# Shaping a nanobody against YfcL

The binder covered a mostly helical surface of the YfcL protein from Neptunomonas. Aromatic and aliphatic side chains ran across this surface, flanked by acidic residues, and a short loop formed one edge. The binder was a nanobody (VHH) of 120 residues that met the target with all three CDR loops and part of its framework.

Target sequence: MPKTNGDTLYNWLLQQELQGDDDRRFYSSYLLGHVSLALADTEELPEQFIERLNQGLNDAIPDDKLSEKDIEGIHALLAEGLK

Starting nanobody: QVQLQESGGGLVQAGGSLRLSCAASGSSISIISMGWYRQAPGKQRELVAHSSRSIPPVYADSVKGRFTISRDNAKNTVYLQMNSLKPEDTAVYYCNALFRDSDGDRYHYWGQGTQVTVSS

Predicted structure:
């Protein structure tokens, strides 16, 4: 089932964090912080949720010193959750 | 090798306060993020509060203004100050952490959980 809004993505990520393998649990937990922030920031303009989420990720990933593999994994999981 | 130890839970009357602590054991680790989740019986787990170096603290709507997350990076410890507690705050609270060791290996751990019970 596609995930088309922030609340649906949030709940889906919670399940991945509980049930996934080590990589999926890491990526989903990382994403949950960003999803939660984007939801709070776009409470009044929900159509901006995806743009704000991506902006937050792009700003934070270099500072968190994630490997290219981890960056790819995070984005792949996000894309899966938004389908 | 790395463990999260929660403490500070318990029984408290409505309107009261508790302070939860979660300490990560292990040398030479760098915290990416730490946070608190909770799960009440029959309910889905939810993120309560999130702290990291890279984004401002985030809180569930139901706890904004009452709960405060803070961290001590020197001790690899996160705290949750819970004020004005309500019966609906009753849950098992879990600490969660993402961190990196000095070799660049990354880790994701959950604590064992601590019960918070708020009586009316």
């Amino acid at each position: 089932m596609p995930k088309t809004n922030g609340d649906t993505l949030y709940n889906w990520l919670l399940q991945q964090e509980l049930q996934g393998d080590d990589d999926r649990r890491f990526y989903s937990s990382y994403l949950l912080g960003h999803v939660s922030l984007a939801l709070a920031d776009t409470e009044e303009l929900p159509e901006q949720f995806i743009e704000r989420l991506n902006q937050g990720l792009n700003d934070a990933i270099p500072d968190d010193k994630l490997s290219e593999k981890d960056i790819e994994g995070i984005h792949a999981l996000l894309a899966e959750g938004l389908k | 090798q790395v463990q999260l130890q929660e403490s500070g839970g318990g029984l408290v009357q409505a309107g009261g306060s508790l302070r939860l602590s979660c300490a990560a054991s292990g040398s030479s680790i760098s915290i990416i993020s730490m946070g608190w989740y909770r799960q009440a019986p029959g309910k889905q787990r939810e993120l309560v509060a999130h702290s990291s170096r890279s984004i401002p603290p985030v809180y569930a709507d139901s706890v904004k203004g009452r709960f405060t997350i803070s961290r001590d990076n020197a001790k690899n410890t996160v705290y949750l100050q819970m004020n004005s507690l309500k019966p609906e705050d009753t849950a098992v609270y879990y600490c969660n952490a993402l961190f990196r060791d000095s070799d660049g290996d990354r880790y994701h751990y959950w604590g064992q959980g601590t019960q918070v019970t708020v009586s009316s």

All structures and outcomes here were computed, and none was tested by experiment. Residues are numbered sequentially along each chain, not by an antibody scheme. Each design was made from the running best and compared with it.

## The aromatic patch and neighboring helix

The first design changed the binder's Ile32 to Leu, in CDR1, and was predicted to diminish binding. Ile32 had rested against the target's Phe26, Tyr30 and Asp64, but with leucine the nanobody could not be placed reliably. The two side chains are isomers, so the site may have depended on isoleucine's branch near the backbone.

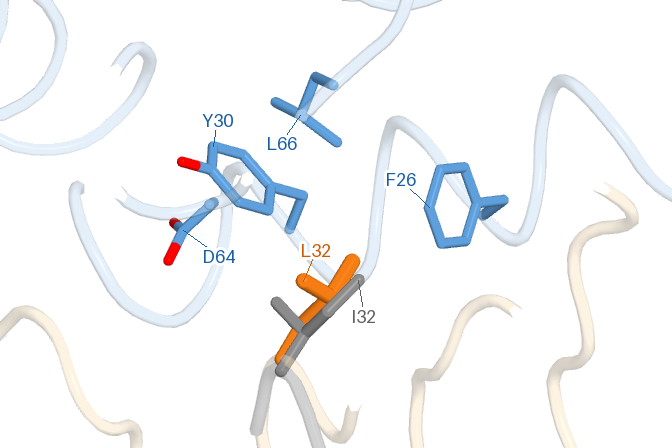
Ile32 to Leu beside the target's Phe26, Tyr30 and Asp64, with the old side chain gray, the new one orange and target residues blue. Each close-up shows one of several predicted models, with close polar atoms joined by dashes; the text follows the consensus of the predictions, so the two can differ.

In CDR3, mutating Leu98 to Phe was predicted to diminish binding greatly. Leucine had nestled among the target's Phe26, Ser29 and Tyr30, whereas the variant gave no trustworthy complex. A larger, rigid ring perhaps could not fit that space.

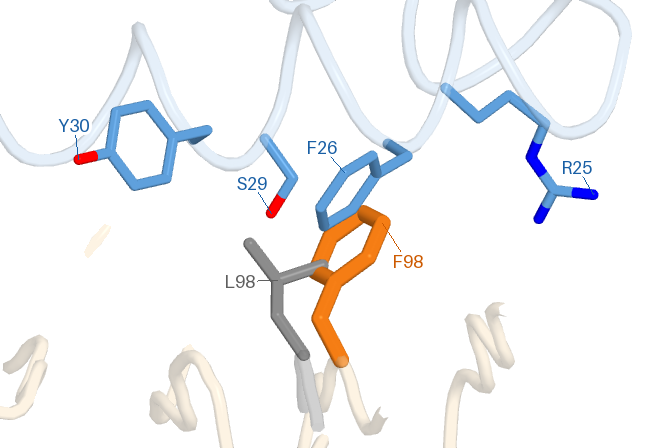
Leu98 to Phe near the target's Arg25, Phe26, Ser29 and Tyr30.

Changing the same binder residue, Leu98, to Thr also sharply diminished predicted binding, and again the binding mode was uncertain. Threonine is shorter and partly polar, so it would cover less of the target's Phe26 and Tyr30. Together, the two variants suggested a need for a nonpolar side chain of about leucine's size.

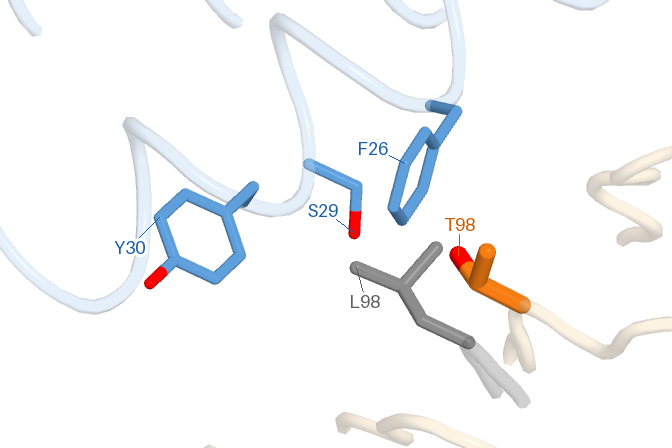
Leu98 to Thr with the target's Phe26, Ser29 and Tyr30.

For Ile55 to Trp, in CDR2, the prediction was much diminished binding. Isoleucine had lain across the target's Gly33, His34 and Leu37, where glycine's lack of a side chain lets a partner approach the helix closely. No dependable pose emerged with tryptophan, whose double ring was probably too bulky.

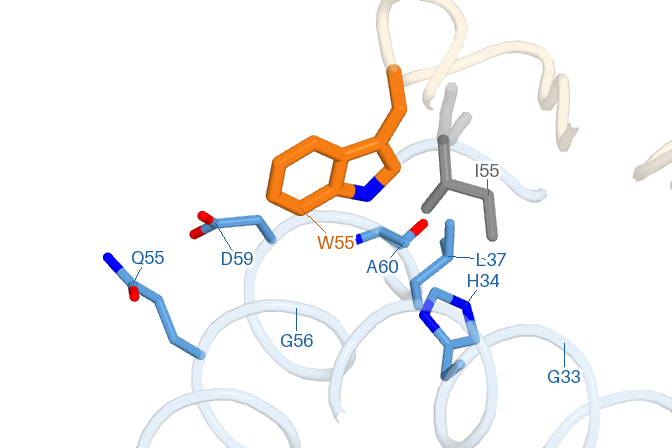
Ile55 to Trp near the target's Gly33, His34, Leu37 and Ala60.

## The loop edge and acidic rim

The next design changed Ser30 to Tyr, in CDR1, and was predicted to boost binding. Serine had made no lasting contact with the target. Tyrosine reached far enough to hydrogen-bond to the backbone of the target's Asp63 and lean against Lys65, plausibly putting an idle position to use. This design became the running best.

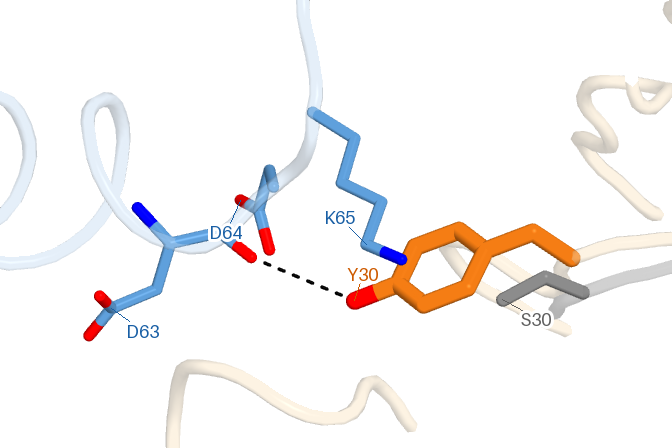
Ser30 to Tyr beside the target's Asp63, Asp64 and Lys65.

Replacing Arg106 with Pro, in CDR3, was expected to diminish binding severely. Arginine had formed salt bridges with the target's Asp23 and Asp70, hydrogen-bonded to Tyr27 and lain against Phe26. Uncharged proline kept only the Phe26 contact. Hydrogen bonds from the binder's Leu47 to the target's Tyr10, and from its Asn96 to Ser29, also disappeared, suggesting a wider disturbance.

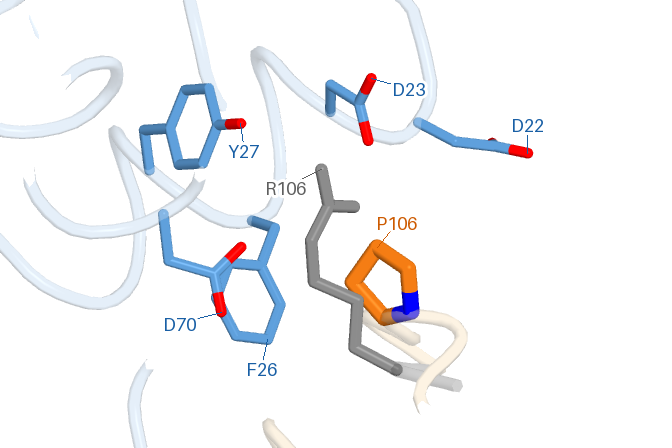
Arg106 to Pro among the target's Asp23, Phe26, Tyr27 and Asp70.

Predicted binding diminished steeply when Ser54, in CDR2, became Glu. The small serine had touched the target's Ala60 and hydrogen-bonded to Asp64. Glutamate did neither and brought its negative charge near the target's Asp63, where repulsion was likely. The bond between the binder's Asn96 and the target's Ser29 was lost too.

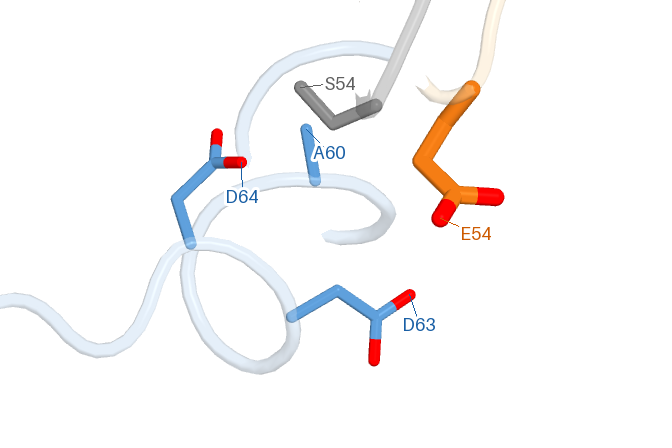
Ser54 to Glu near the target's Ala60, Asp63 and Asp64.

Mutating the binder's Ser54 to Leu was predicted to diminish binding, though less than glutamate had. Leucine touched the target's Ala60 and Asp63 but had no hydroxyl to offer Asp64, and farther away the binder's Tyr37 lost its hydrogen bond to Glu17. Both substitutions thus pointed to the value of a small hydrogen-bond donor.

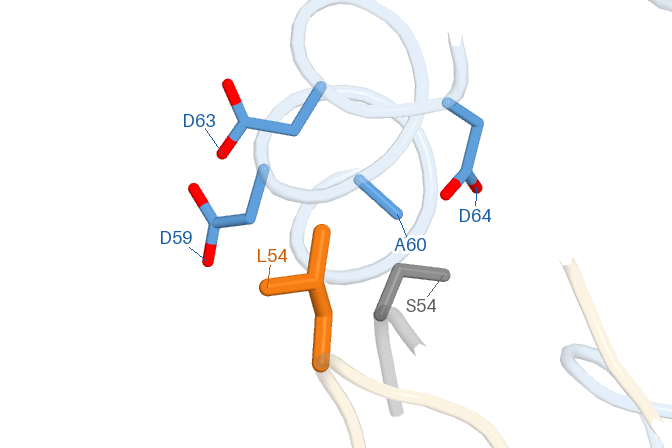
Ser54 to Leu with the target's Asp59, Ala60, Asp63 and Asp64.

One design combined the binder mutations Tyr30 to Ile, Ile32 to Thr and Arg100 to Asp, and its predicted binding was greatly diminished. No convincing complex remained to inspect. Tyr30 had reached the target's loop, and Ile32 its aromatic patch. Arg100, in CDR3, had bonded to the backbone of the target's Lys65 and paired with Asp70, which an aspartate might repel. Any of the three changes could have contributed.

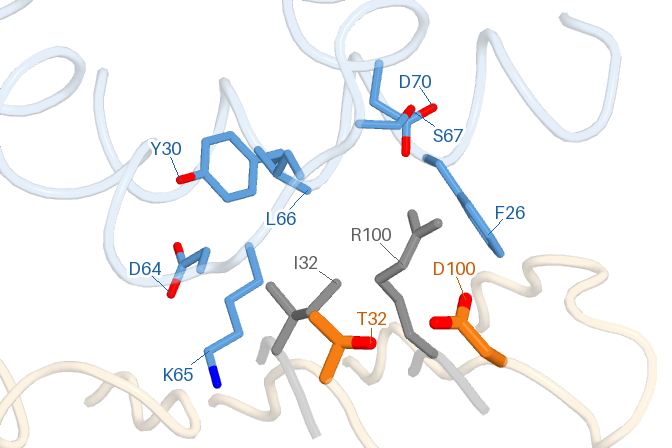
Arg100 to Asp and Ile32 to Thr near the target's Phe26, Tyr30, Asp64, Lys65 and Asp70.

Changing the binder's Arg106 to Trp was predicted to diminish binding heavily and left the pose unresolved. Tryptophan might suit the target's Phe26, but it could not replace the salt bridges to Asp23 and Asp70. As with proline, the missing positive charge was a likely cause.

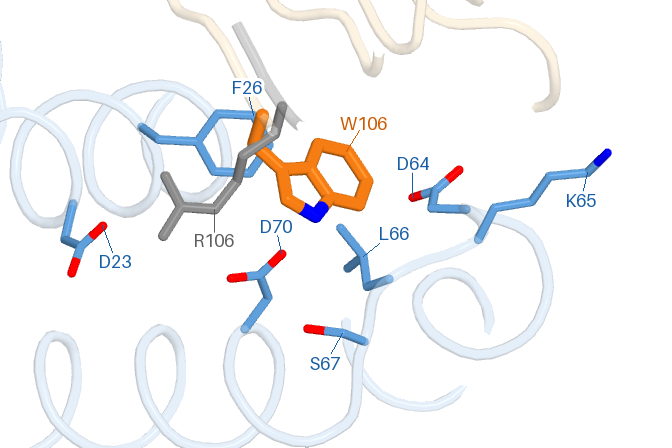
Arg106 to Trp, laid onto the earlier design's pose, near the target's Asp23, Phe26 and Asp70.

## Along CDR3

Phe99 to Lys, in CDR3, left predicted binding about the same. Either side chain only grazed the target's Phe26, which probably explained the tolerance of such different chemistry. The binder's Arg106 gained a contact with the target's Tyr27, while Arg100 lost its salt bridge to Asp70. The mutation was not carried forward.

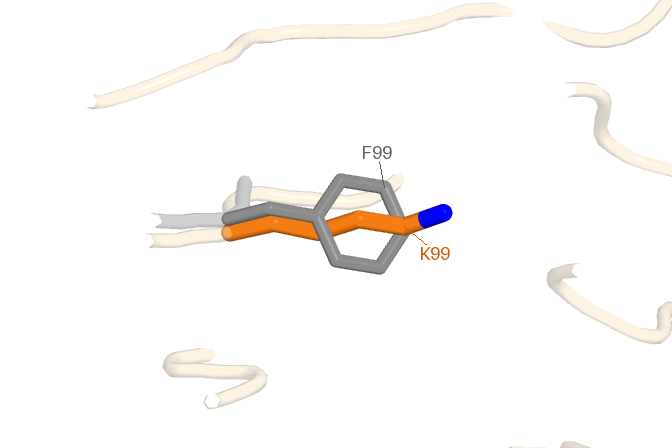
Phe99 to Lys, with no target residue close enough to be drawn.

Farther along CDR3, His108 to Leu was predicted to boost binding greatly. Histidine had contacted the target's Glu17, Arg25 and Ser29, and leucine kept the latter two while leaving Glu17. In the binder's framework, Arg45 now formed a salt bridge with Glu17 and a hydrogen bond to the backbone of Leu14, and Tyr37 reached the target's Leu32. Removing the ring may have let the framework settle closer. This apparently outweighed the loss of the binder's Tyr30 contacts with the target loop and of the Arg100 salt bridge to Asp70. The design became the running best.

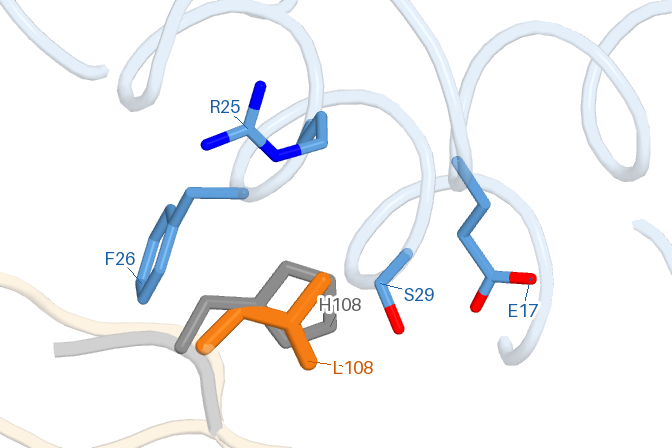
His108 to Leu beside the target's Glu17, Arg25, Phe26 and Ser29.

## Across the CDR loops

Together, the binder mutations Ile55 to Phe, Pro56 to Gly and Arg106 to Tyr strongly diminished predicted binding, and the nanobody's placement became doubtful. Phenylalanine added bulk where isoleucine had met the target's His34 and Leu37. Glycine replaced a proline that had brushed Leu37 and may have stiffened CDR2. Tyrosine removed the charge between the target's Asp23 and Asp70. The result echoed earlier designs at positions 55 and 106 but isolated no cause.

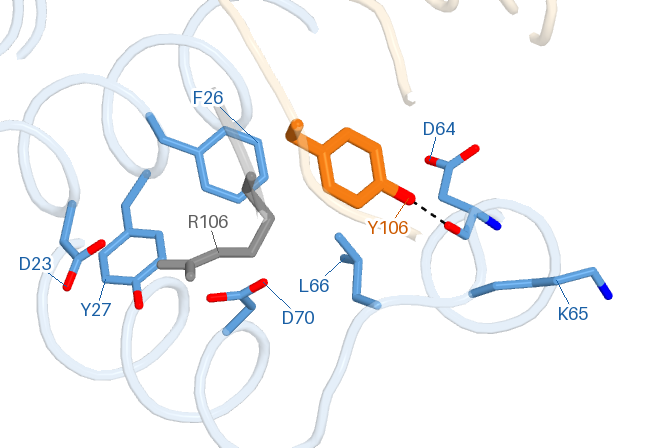
Arg106 to Tyr near the target's Asp23, Phe26, Tyr27 and Asp70.

Another design combined Phe99 to Tyr, Arg100 to Val and Arg106 to Lys, all in CDR3, and was predicted to boost binding. Tyr99, like phenylalanine, only skimmed the target's Phe26. Val100 gave up the hydrogen bond to the backbone of Lys65 and lightly touched that residue and Asp64. Lys106 preserved the salt bridges to Asp23 and Asp70 and lay against Phe26 and Tyr27, though without arginine's hydrogen bond to Tyr27.

Elsewhere, the binder's Tyr30 regained its contacts with the target's Asp63 and Lys65, and Leu108 reached Phe26 while Ile32 left it. No single mutation could be credited, and all three were carried into the new running best.

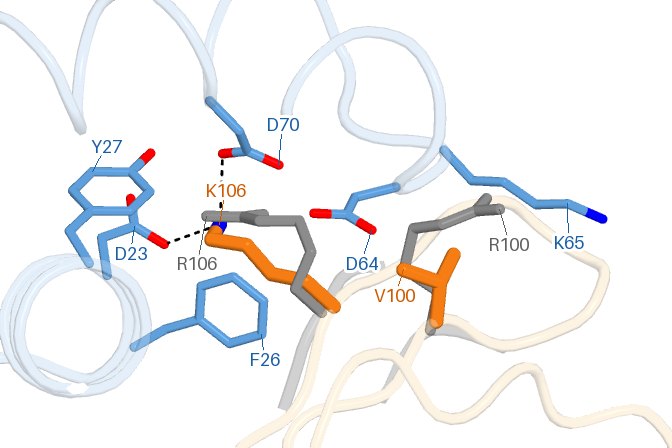
Arg106 to Lys and Arg100 to Val with the target's Asp23, Phe26, Tyr27, Asp64, Lys65 and Asp70.

With the binder's Tyr30 to Ser, Ile55 to Val and Leu108 to Phe in one design, predicted binding was much diminished. Serine no longer reached the target's loop, while valine still met His34 and Leu37. Phe108 kept leucine's contacts and also touched the target's Glu17, as histidine had. The binder's Arg53 gained a salt bridge to Asp64, but Tyr37 and Leu47 both lost contact with the target's Leu32, and Leu47 no longer nestled against Tyr10. A ring at position 108 may again have hindered the framework, although its effect could not be separated from the others.

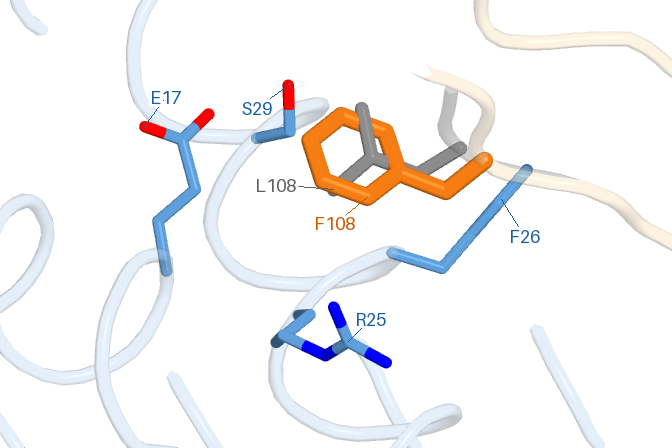
Leu108 to Phe beside the target's Glu17, Arg25, Phe26 and Ser29.

Ile29 to Leu, in CDR1, made no appreciable difference to predicted binding. Neither side chain touched the target consistently, so the swap presumably had little to disturb. The running best stayed as it was.

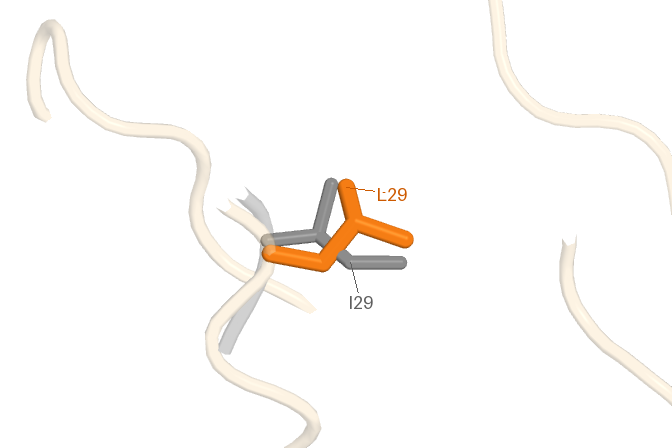
Ile29 to Leu, with no target residue near enough to be shown.

## The whole interface

The best design overall carried Ser30 to Tyr, Phe99 to Tyr, Arg100 to Val, Arg106 to Lys and His108 to Leu. Its interface was modelled with confidence, and its predicted binding was greatly boosted over the starting nanobody's.

Final nanobody: QVQLQESGGGLVQAGGSLRLSCAASGSSIYIISMGWYRQAPGKQRELVAHSSRSIPPVYADSVKGRFTISRDNAKNTVYLQMNSLKPEDTAVYYCNALYVDSDGDKYLYWGQGTQVTVSS

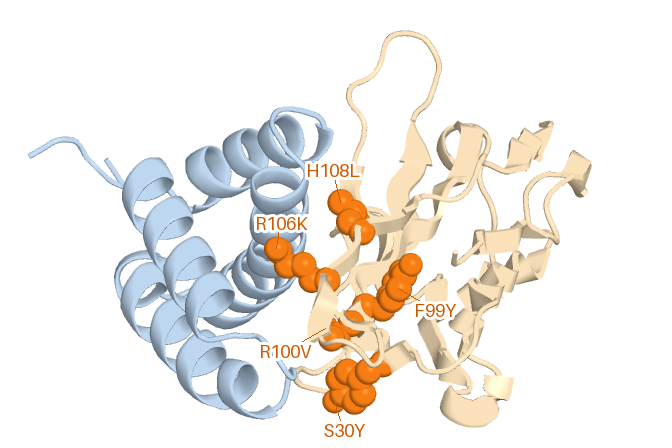
The final complex, with the target pale blue, the binder pale orange and the side chains that differ from the start as orange spheres.

The predictions favored closely fitting aliphatic side chains along the target's helices: the binder's Ile32 by the target's Tyr30, Leu98 by Phe26 and Tyr30, Ile55 by His34 and Leu37, and Leu108 by Arg25, Phe26 and Ser29. Leucine at 108 came with added framework contacts, with the binder's Arg45 and Tyr37 engaging the target's Leu14 and Glu17.

At the edges, the predictions favored a positive charge at binder position 106, between the target's Asp23 and Asp70, a small hydrogen-bond donor at 54 for Asp64, and tyrosine at 30 to reach the loop. Binder positions 29 and 99 tolerated the changes tried, and arginine at 100 was dispensable in the combination that was kept. The predictions disfavored bulky rings at 55 and 98, and possibly at 108, along with a short polar residue at 98, altered branching at 32, an acid at 54 and the loss of charge at 106.